# A helical minibinder on a DUF4376 domain

We began with a 75-residue minibinder that laid its first and third helices across strands and loops of a DUF4376 domain-containing protein from Arcobacteraceae.

The target: MNKVYKYSINTKELREELEINRNYGTNLPFTTSIKPLENKNGFTQCFNETSQKWEYVEDNRDKTVYSKTTKGSLEVDYLGTLKAEHTLLVPKQFDKWSEDTQSWIEDEILKNEYLTIQKKAEKVEQLSTLVVITSQGNTFDGNETARLNMVSAIQSAELLGQISSNWKLADNTVKEISLNELKEALALSIQKVGEIVTNE

The starting design: SMSPDQVPAAAIKAFYDYYPRIESMSNDELRAAIREGRAIVKAIENYPGDNSLEALGDTILEMIDLLKEQLRRNQ

Predicted structure:
């Protein structure tokens, strides 16, 4: 009984042992009669067709590694030593790789840009959701559209000699609002915008 | 269908004819090689429990994957 050892076409990795029970007229492709090495933890073995020997190869498959440049994670799906662009060290959000320290270090420029963008987004949100409460206890929308509508309504009421207008409050109820209260709501809204915009 | 004695020789010949030429084959040649490889694998399935034929069938399947990849690259 002749035993042969089949290896992978791509990686030359040991796959299985076979017993030859037919005359094929030639050797089966990607087999050798040379006995494999003993198992070794952390390694697989691959057949070197040039030297006609089995060689140990590091097996890091299924380990999670991180790109030193993109910080993207991936599972190792290749044999051999880890690629130089990969690390087992887990990066934080604002980390960049330092070849000098062989570790992740914080990128202060990237972090400061992020915080600046967050502060701007917070101001946009504060301005868009702005409300004010008048001396009468009514809560008015005070965003840009609401302020423009208040200016228009006040100007219209003054031109037409009107002393009140129906107004949709922040809770979506409609009430008859005096011209004076509408002016108060506008003034409080403008004051609050100034506070938000100047809080740098 | 092939006789039992012809399956291993046909599979080995197909492998040697295609494997070294994969990168130089036309798309029509690649498609024809894939069809032939699939026919050989199907013929091998008629002999379950023969470990050496099953291993040869697995090698042909690996070659088919290489042929498909080359066909994809050529597009």
């Amino acid at each position: 009984m002749n035993k042969v050892y089949k290896y992978s076409i791509n990686t030359k990795e040991l796959r299985e042992e076979l017993e030859i029970n037919r005359n094929y007229g030639t050797n089966l492709p990607f087999t050798t009669s040379i006995k494999p090495l003993e198992n070794k933890n952390g390694f697989t073995q691959c057949f070197n067709e040039t030297s006609q020997k089995w060689e140990y190869v590091e097996d890091n498959r299924d380990k999670t590694v991180y790109s030193k440049t993109t910080k993207g994670s991936l599972e190792v799906d290749y044999l051999g030593t880890l690629k130089a662009e990969h690390t087992l060290l887990v990066p934080k959000q604002f980390d960049k790789w330092s070849e000098d320290t062989q570790s992740w270090i914080e990128d202060e420029i990237l972090k400061n840009e992020y915080l600046t963008i967050q502060k701007k987004a917070e101001k946009v949100e504060q301005l868009s959701t702005l409300v004010v409460i008048t001396s009468q206890g009514n809560t008015f929308d005070g965003n840009e559209t609401a302020r423009l509508n208040m200016v228009s309504a006040i100007q219209s009421a003054e031109l037409l000699g009107q002393i009140s207008s129906n107004w949709k409050l922040a809770d979506n109820t409609v009430k008859e609002i005096s011209l004076n209260e509408l002016k108060e709501a506008l003034a409080l809204s403008i004051q609050k915008v100034g506070e938000i915009v100047t809080n740098e | 269908s092939m006789s039992p004695d012809q399956v291993p020789a046909a599979a080995i010949k197909a492998f040697y004819d295609y494997y070294p030429r994969i990168e130089s084959m036309s798309n029509d040649e690649l498609r024809a090689a894939i069809r032939e490889g699939r026919a050989i694998v199907k013929a091998i399935e008629n002999y379950p429990g023969d470990n050496s034929l099953e291993a040869l069938g697995d090698t042909i399947l690996e070659m088919i994957d290489l042929l498909k990849e080359q066909l994809r690259r050529n597009q």

On the binder's helix 1, Pro8 and Ile12 rested against target Tyr24, while Phe15 and Tyr19 covered target Ile9 and Phe30. Helix 3 ran from target Tyr24 past Leu18 to Ile9, and binder Asp50, in the preceding loop, formed a salt bridge with target Arg22.

Every structure here was predicted, and every verdict on binding was computed from those predictions rather than measured. Each step made one substitution in the parent, the best design up to that point.

## Helix 1 beside target Phe30

The first step, Tyr19Glu, replaced a ring lying against target Ile9 and Phe30. With the binder modified this way, its predicted affinity fell. No reliable pose emerged, perhaps because a carboxylate is costly to bury beside nonpolar side chains.

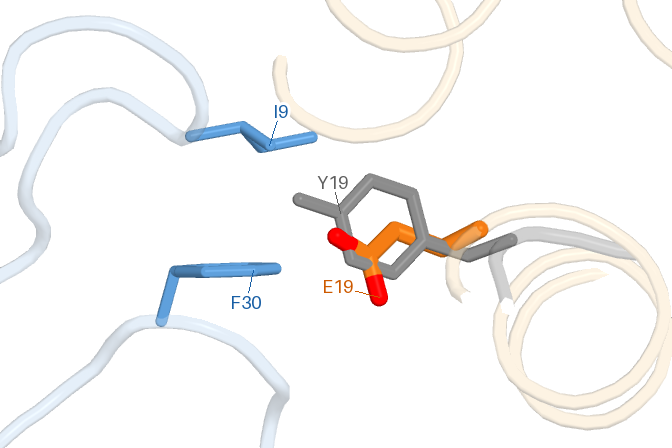
Tyr19Glu, with the old side chain in gray, the new one in orange, and target Ile9 and Phe30 in blue. Each close-up shows one of several predicted models, with close polar atoms joined by dashes; the discussion ignores those that don't recur across predictions.

## Along helix 3

Leu53Gln changed a residue that only grazed target Arg22 and Tyr24. As far as predicted binding went, it was detrimental. The variant could not be placed with confidence. Such marginal contacts explain little, though the leucine may have supported the binder's own fold.

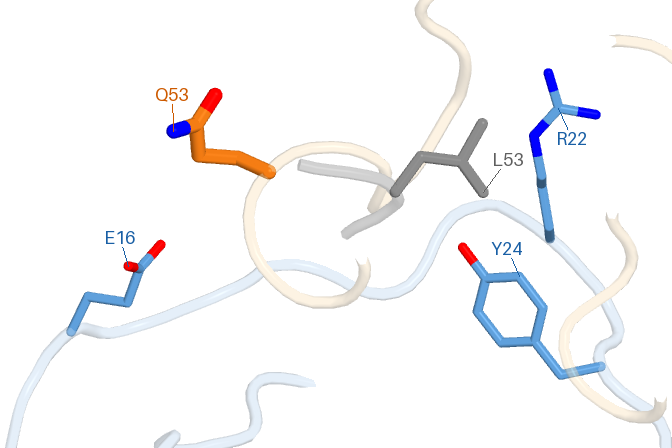
Leu53Gln, laid onto the parent's pose near target Glu16, Arg22 and Tyr24.

Ser52Tyr replaced a serine that touched and hydrogen-bonded to target Tyr24. Our model suggested that it hindered recognition of the target. The binder's placement became uncertain, and the ring was plausibly too large for the space.

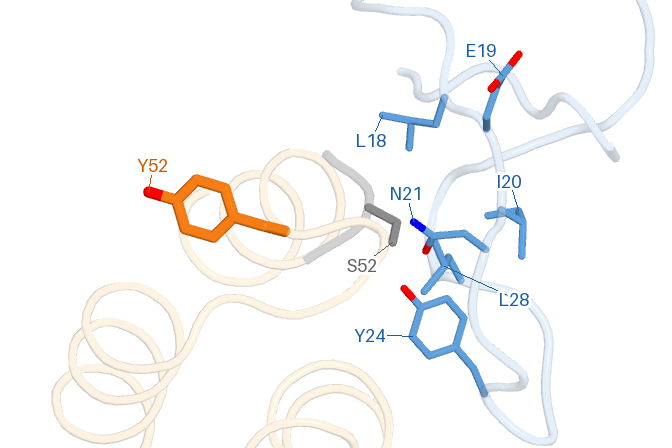
Ser52Tyr, laid onto the parent's pose among target Leu18, Ile20, Tyr24 and Leu28.

Ala55Trp enlarged a residue tucked against target Lys6 and Leu18. So here was the deal with this variant: it was predicted to bind worse. There was no convincing complex, probably because an indole could not fit where a methyl group had.

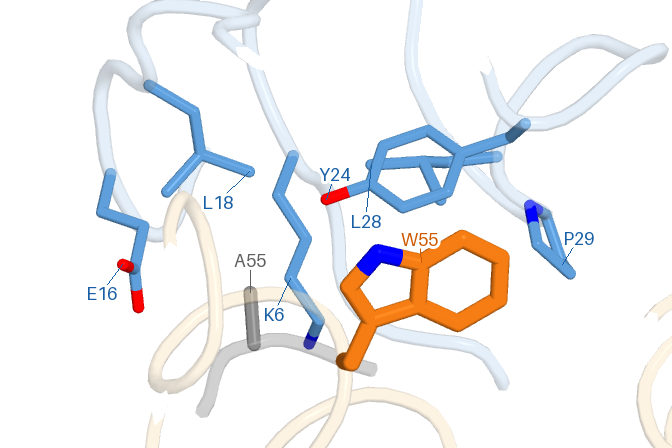
Ala55Trp, laid onto the parent's pose near target Lys6, Glu16 and Leu18.

Glu62Gln neutralized a side chain that leaned on target Ile9 and hydrogen-bonded to its backbone. Relative to the parent, it made a poorer binder in the prediction. No dependable pose remained. An amide may accept that hydrogen bond less well than a carboxylate does.

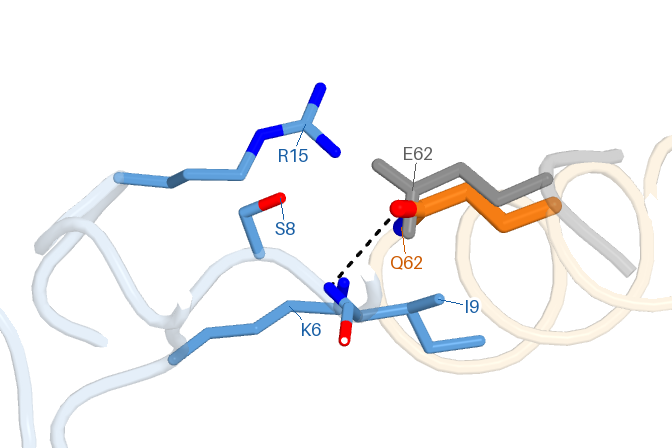
Glu62Gln beside target Lys6, Ser8, Ile9 and Arg15.

## Helix 1 over target Pro29

Phe15Glu swapped out the ring covering target Ile9, Pro29 and Phe30. It seemed to leave the computed affinity lower. The binder found no clear placement, consistent with a charge being unwelcome on this greasy patch.

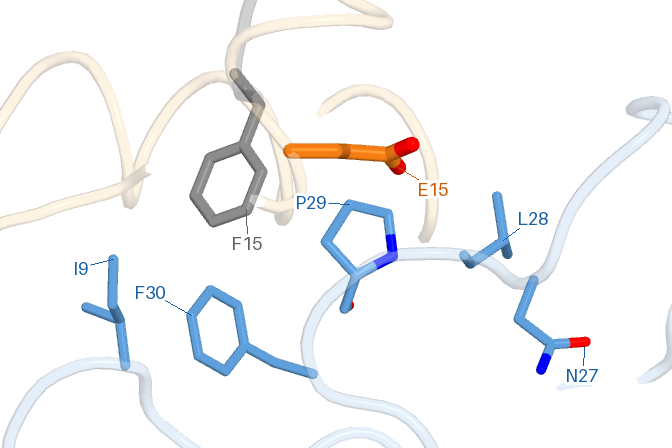
Phe15Glu, laid onto the parent's pose near target Ile9, Pro29 and Phe30.

Phe15Met offered those same three target residues a flexible, nonpolar chain in place of the ring. Through this change, the binder's expected affinity dropped. Again the pose was uncertain, which suggested that hydrophobicity alone was not enough, at least in this parent.

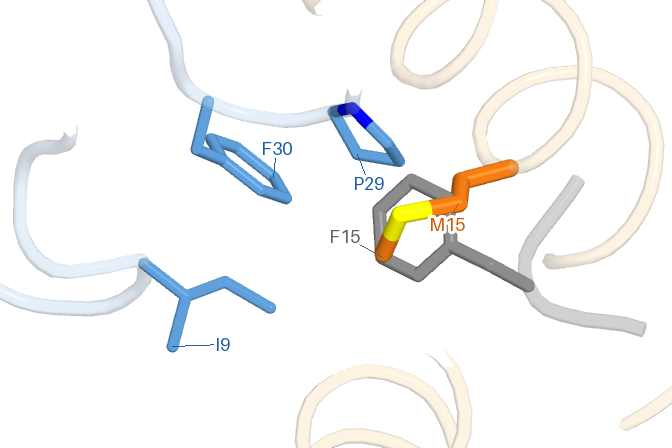
Phe15Met, laid onto the parent's pose beside target Ile9, Pro29 and Phe30.

## The start of helix 3

Ser52Ile returned to the serine whose hydrogen bond reached target Tyr24. For predicted binding, it was hugely beneficial, and this variant became the parent. Ile52 nestled among target Leu18, Tyr24 and Leu28, and binder Ile12 also reached Leu28, although binder Asp50 lost its salt bridge. A compact hydrophobe apparently filled a hollow that serine underfilled and tyrosine overcrowded.

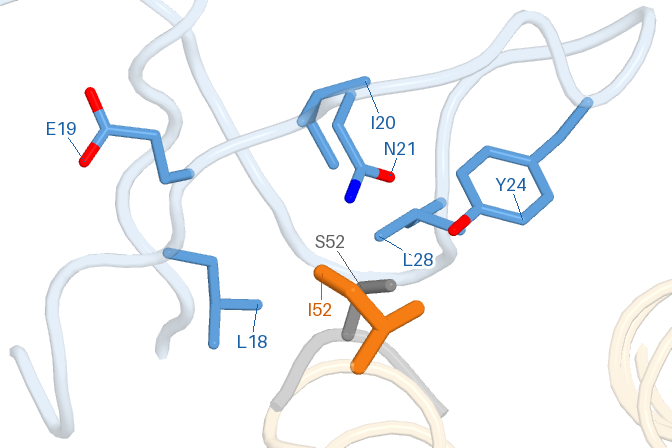
Ser52Ile among target Leu18, Ile20, Tyr24 and Leu28.

## Along helix 1

Phe15Ser shrank a residue that now lay against target Pro29 and Phe30. Our model indicated that it impaired recognition. The binder took a different pose, with Ser15 making no lasting target contact, so this position likely needed nonpolar bulk to hold the helix in place.

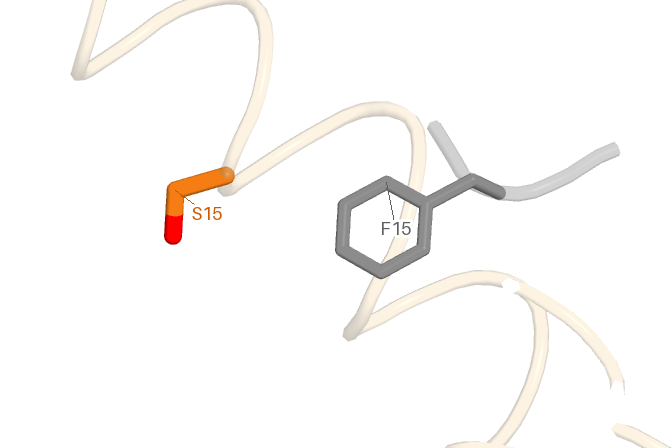
Phe15Ser, with the parent laid onto the new pose and no target residue near enough to draw.

Pro4Asp altered a residue that just brushed target Arg22. The story with this variant was weaker predicted binding. Asp4 found no steady partner on the target, and the pose shifted. Binder Asp50 regained its salt bridge and helix 3 picked up contacts, but Pro8 and Ile12 left target Tyr24, and Ile12 also left target Leu28. That lost packing may have outweighed the gains.

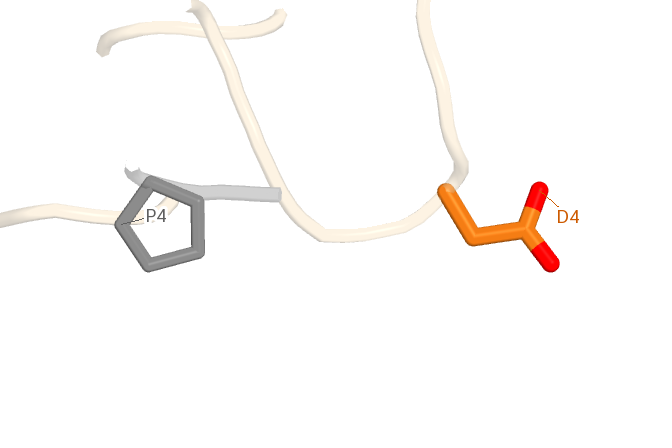
Pro4Asp, with the parent laid onto the new pose and no target residue within drawing range.

Phe15Leu put a branched aliphatic chain where the ring met target Pro29 and Phe30. Compared with the parent, it gave a better predicted binder, and it was carried forward. Leu15 kept Pro29, binder Ile12 joined it there, and binder Tyr19 gained hydrogen bonds to target Lys12 and the backbone of target Ile9. Smaller than phenylalanine and less floppy than methionine, leucine may have let the helix settle, though methionine was tried in a different parent.

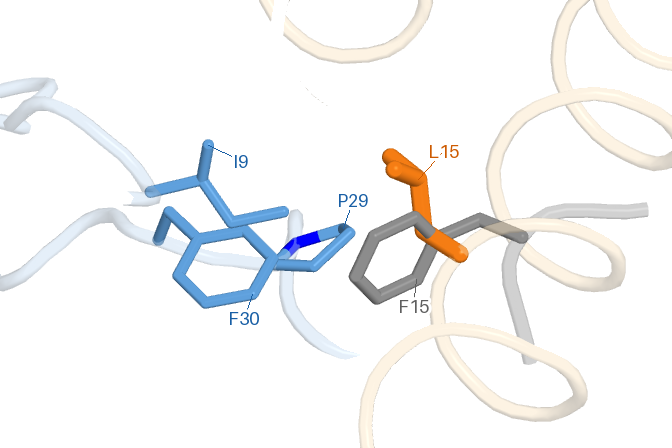
Phe15Leu beside target Ile9, Pro29 and Phe30.

## Across the target's Ile9 and Pro29 loops

Leu66Ile reshaped a helix 3 residue resting on target Asn10. It appeared to leave the modelled affinity about where it was, so the parent stayed. Ile66 only skimmed target Ile9, suggesting some tolerance at this edge of the interface.

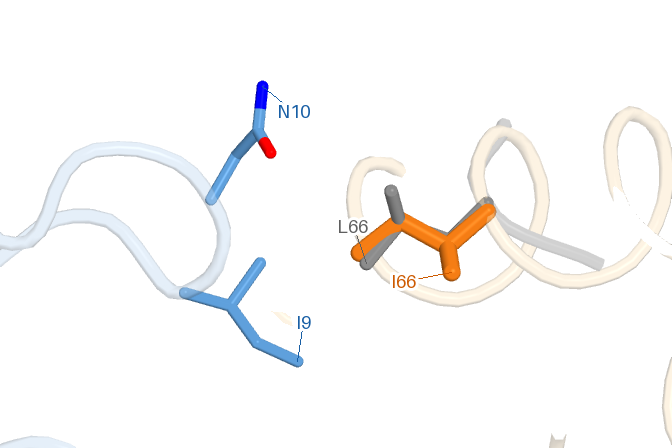
Leu66Ile near target Ile9 and Asn10.

Ile12Leu moved the branch point of a side chain touching target Thr26 and Pro29. With this modification, predicted affinity declined. Leu12 held only Pro29, binder Leu15 and Tyr16 came off that proline, and binder Ala55 lost its backbone hydrogen bond to target Lys6. The new shape probably unsettled the surrounding fit.

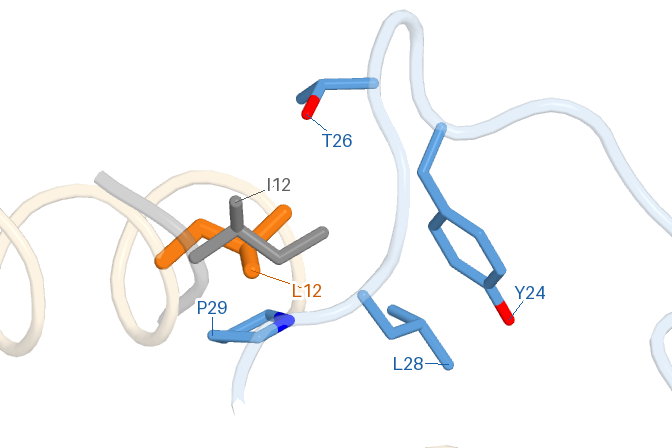
Ile12Leu against target Tyr24, Thr26, Leu28 and Pro29.

Tyr19Ala trimmed the ring that covered target Ile9 and Phe30 and hydrogen-bonded to target Lys12 and the Ile9 backbone. Where computed binding was concerned, it was beneficial, and the variant became the parent. Ala19 still touched Phe30, and binder Glu62 now bonded to the Ile9 backbone, giving up a salt bridge with target Arg15. Binder Ile52 and Thr59 lost contact with target Leu28 and Phe30, respectively. A small, uncharged residue may have let the target loop approach Glu62, without the burial cost of a glutamate at position 19.

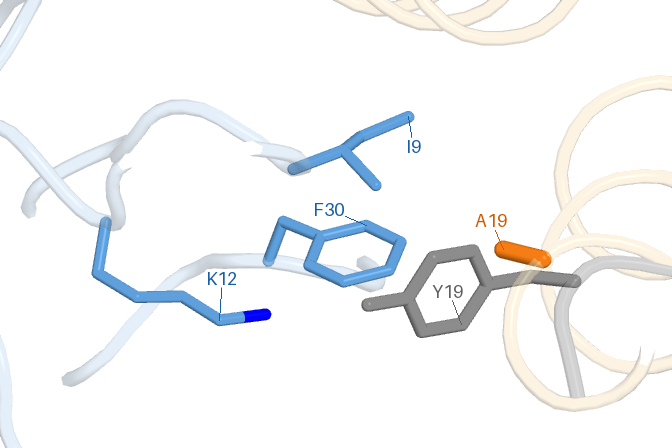
Tyr19Ala beside target Ile9, Lys12 and Phe30.

Met63Lys changed a helix 3 residue that scarcely reached target Ile9. Our model suggested that it severely hindered recognition. Lys63 pressed against Ile9, while binder Leu66 left that residue and Ala19 left target Phe30, which Thr59 regained. Binder Glu62 traded its bond to the target Asn10 backbone for the Arg15 salt bridge. A charge lodged against nonpolar surface was the likely trouble.

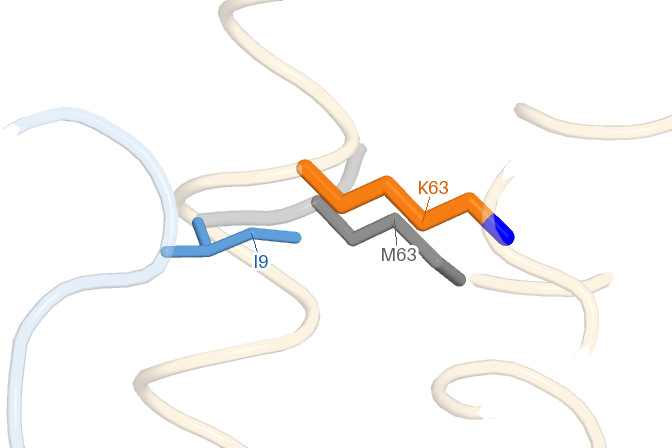
Met63Lys next to target Ile9.

Ile12Met replaced a side chain that by now spanned target Tyr24, Thr26, Leu28 and Pro29. Here was the upshot: it was predicted to bind about the same, and the parent was retained. Met12 kept all but Thr26, and binder Ile52 regained target Leu28. Methionine could perhaps adapt to this surface where leucine, in an earlier parent, could not.

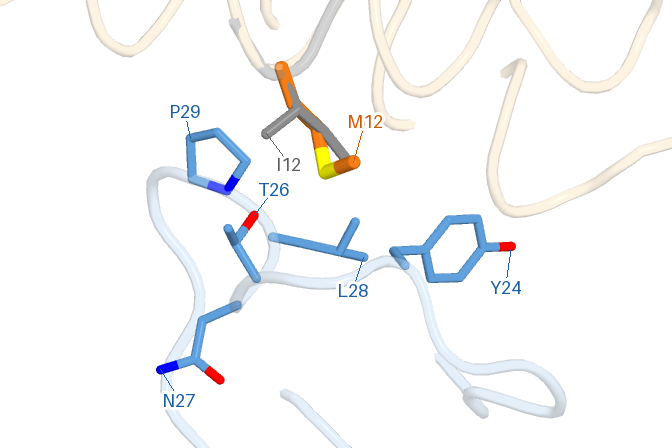
Ile12Met against target Tyr24, Thr26, Leu28 and Pro29.

## The whole interface

The best design combined Ser52Ile, Phe15Leu and Tyr19Ala. It ranked far above the start, with a confidently predicted interface.

Its sequence: SMSPDQVPAAAIKALYDYAPRIESMSNDELRAAIREGRAIVKAIENYPGDNILEALGDTILEMIDLLKEQLRRNQ

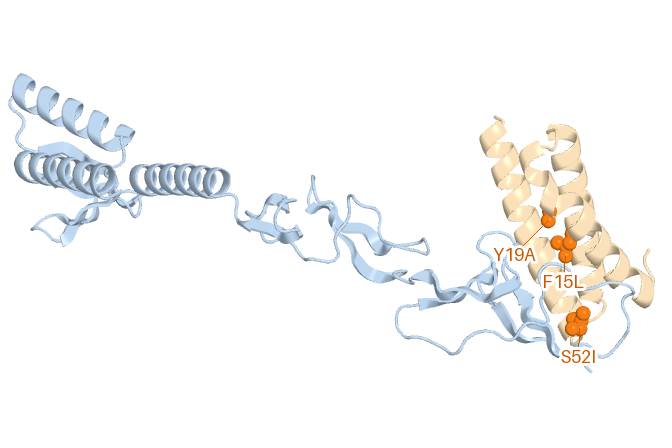
The final complex, with the target in pale blue, the binder in pale orange, and the side chains from Phe15Leu, Tyr19Ala and Ser52Ile as orange spheres.

So what did this target want? The predictions favored nonpolar side chains of well-matched size: isoleucine at binder position 52 against target Leu18 and Tyr24, isoleucine or methionine at 12 along the target loop from Tyr24 to Pro29, and leucine at 15 on that proline. They preferred alanine at 19 and 55, facing target Phe30 and Leu18 respectively, and accepted leucine or isoleucine at 66.

Among polar contacts, they favored glutamate over glutamine at 62, where it bonded to target Ser8 and the backbone of Ile9 and Asn10. Binder Asp5, Tyr16 and Thr59 added links to target Arg22, Asn27 and Lys6 respectively, though those positions were never varied.

The predictions argued against large aromatics at 52 and 55, leucine at 12, serine at 15, glutamine at 53 and aspartate at 4. They also consistently disfavored the charges tried at 15, 19 and 63, around the target's nonpolar patch of Ile9, Pro29 and Phe30.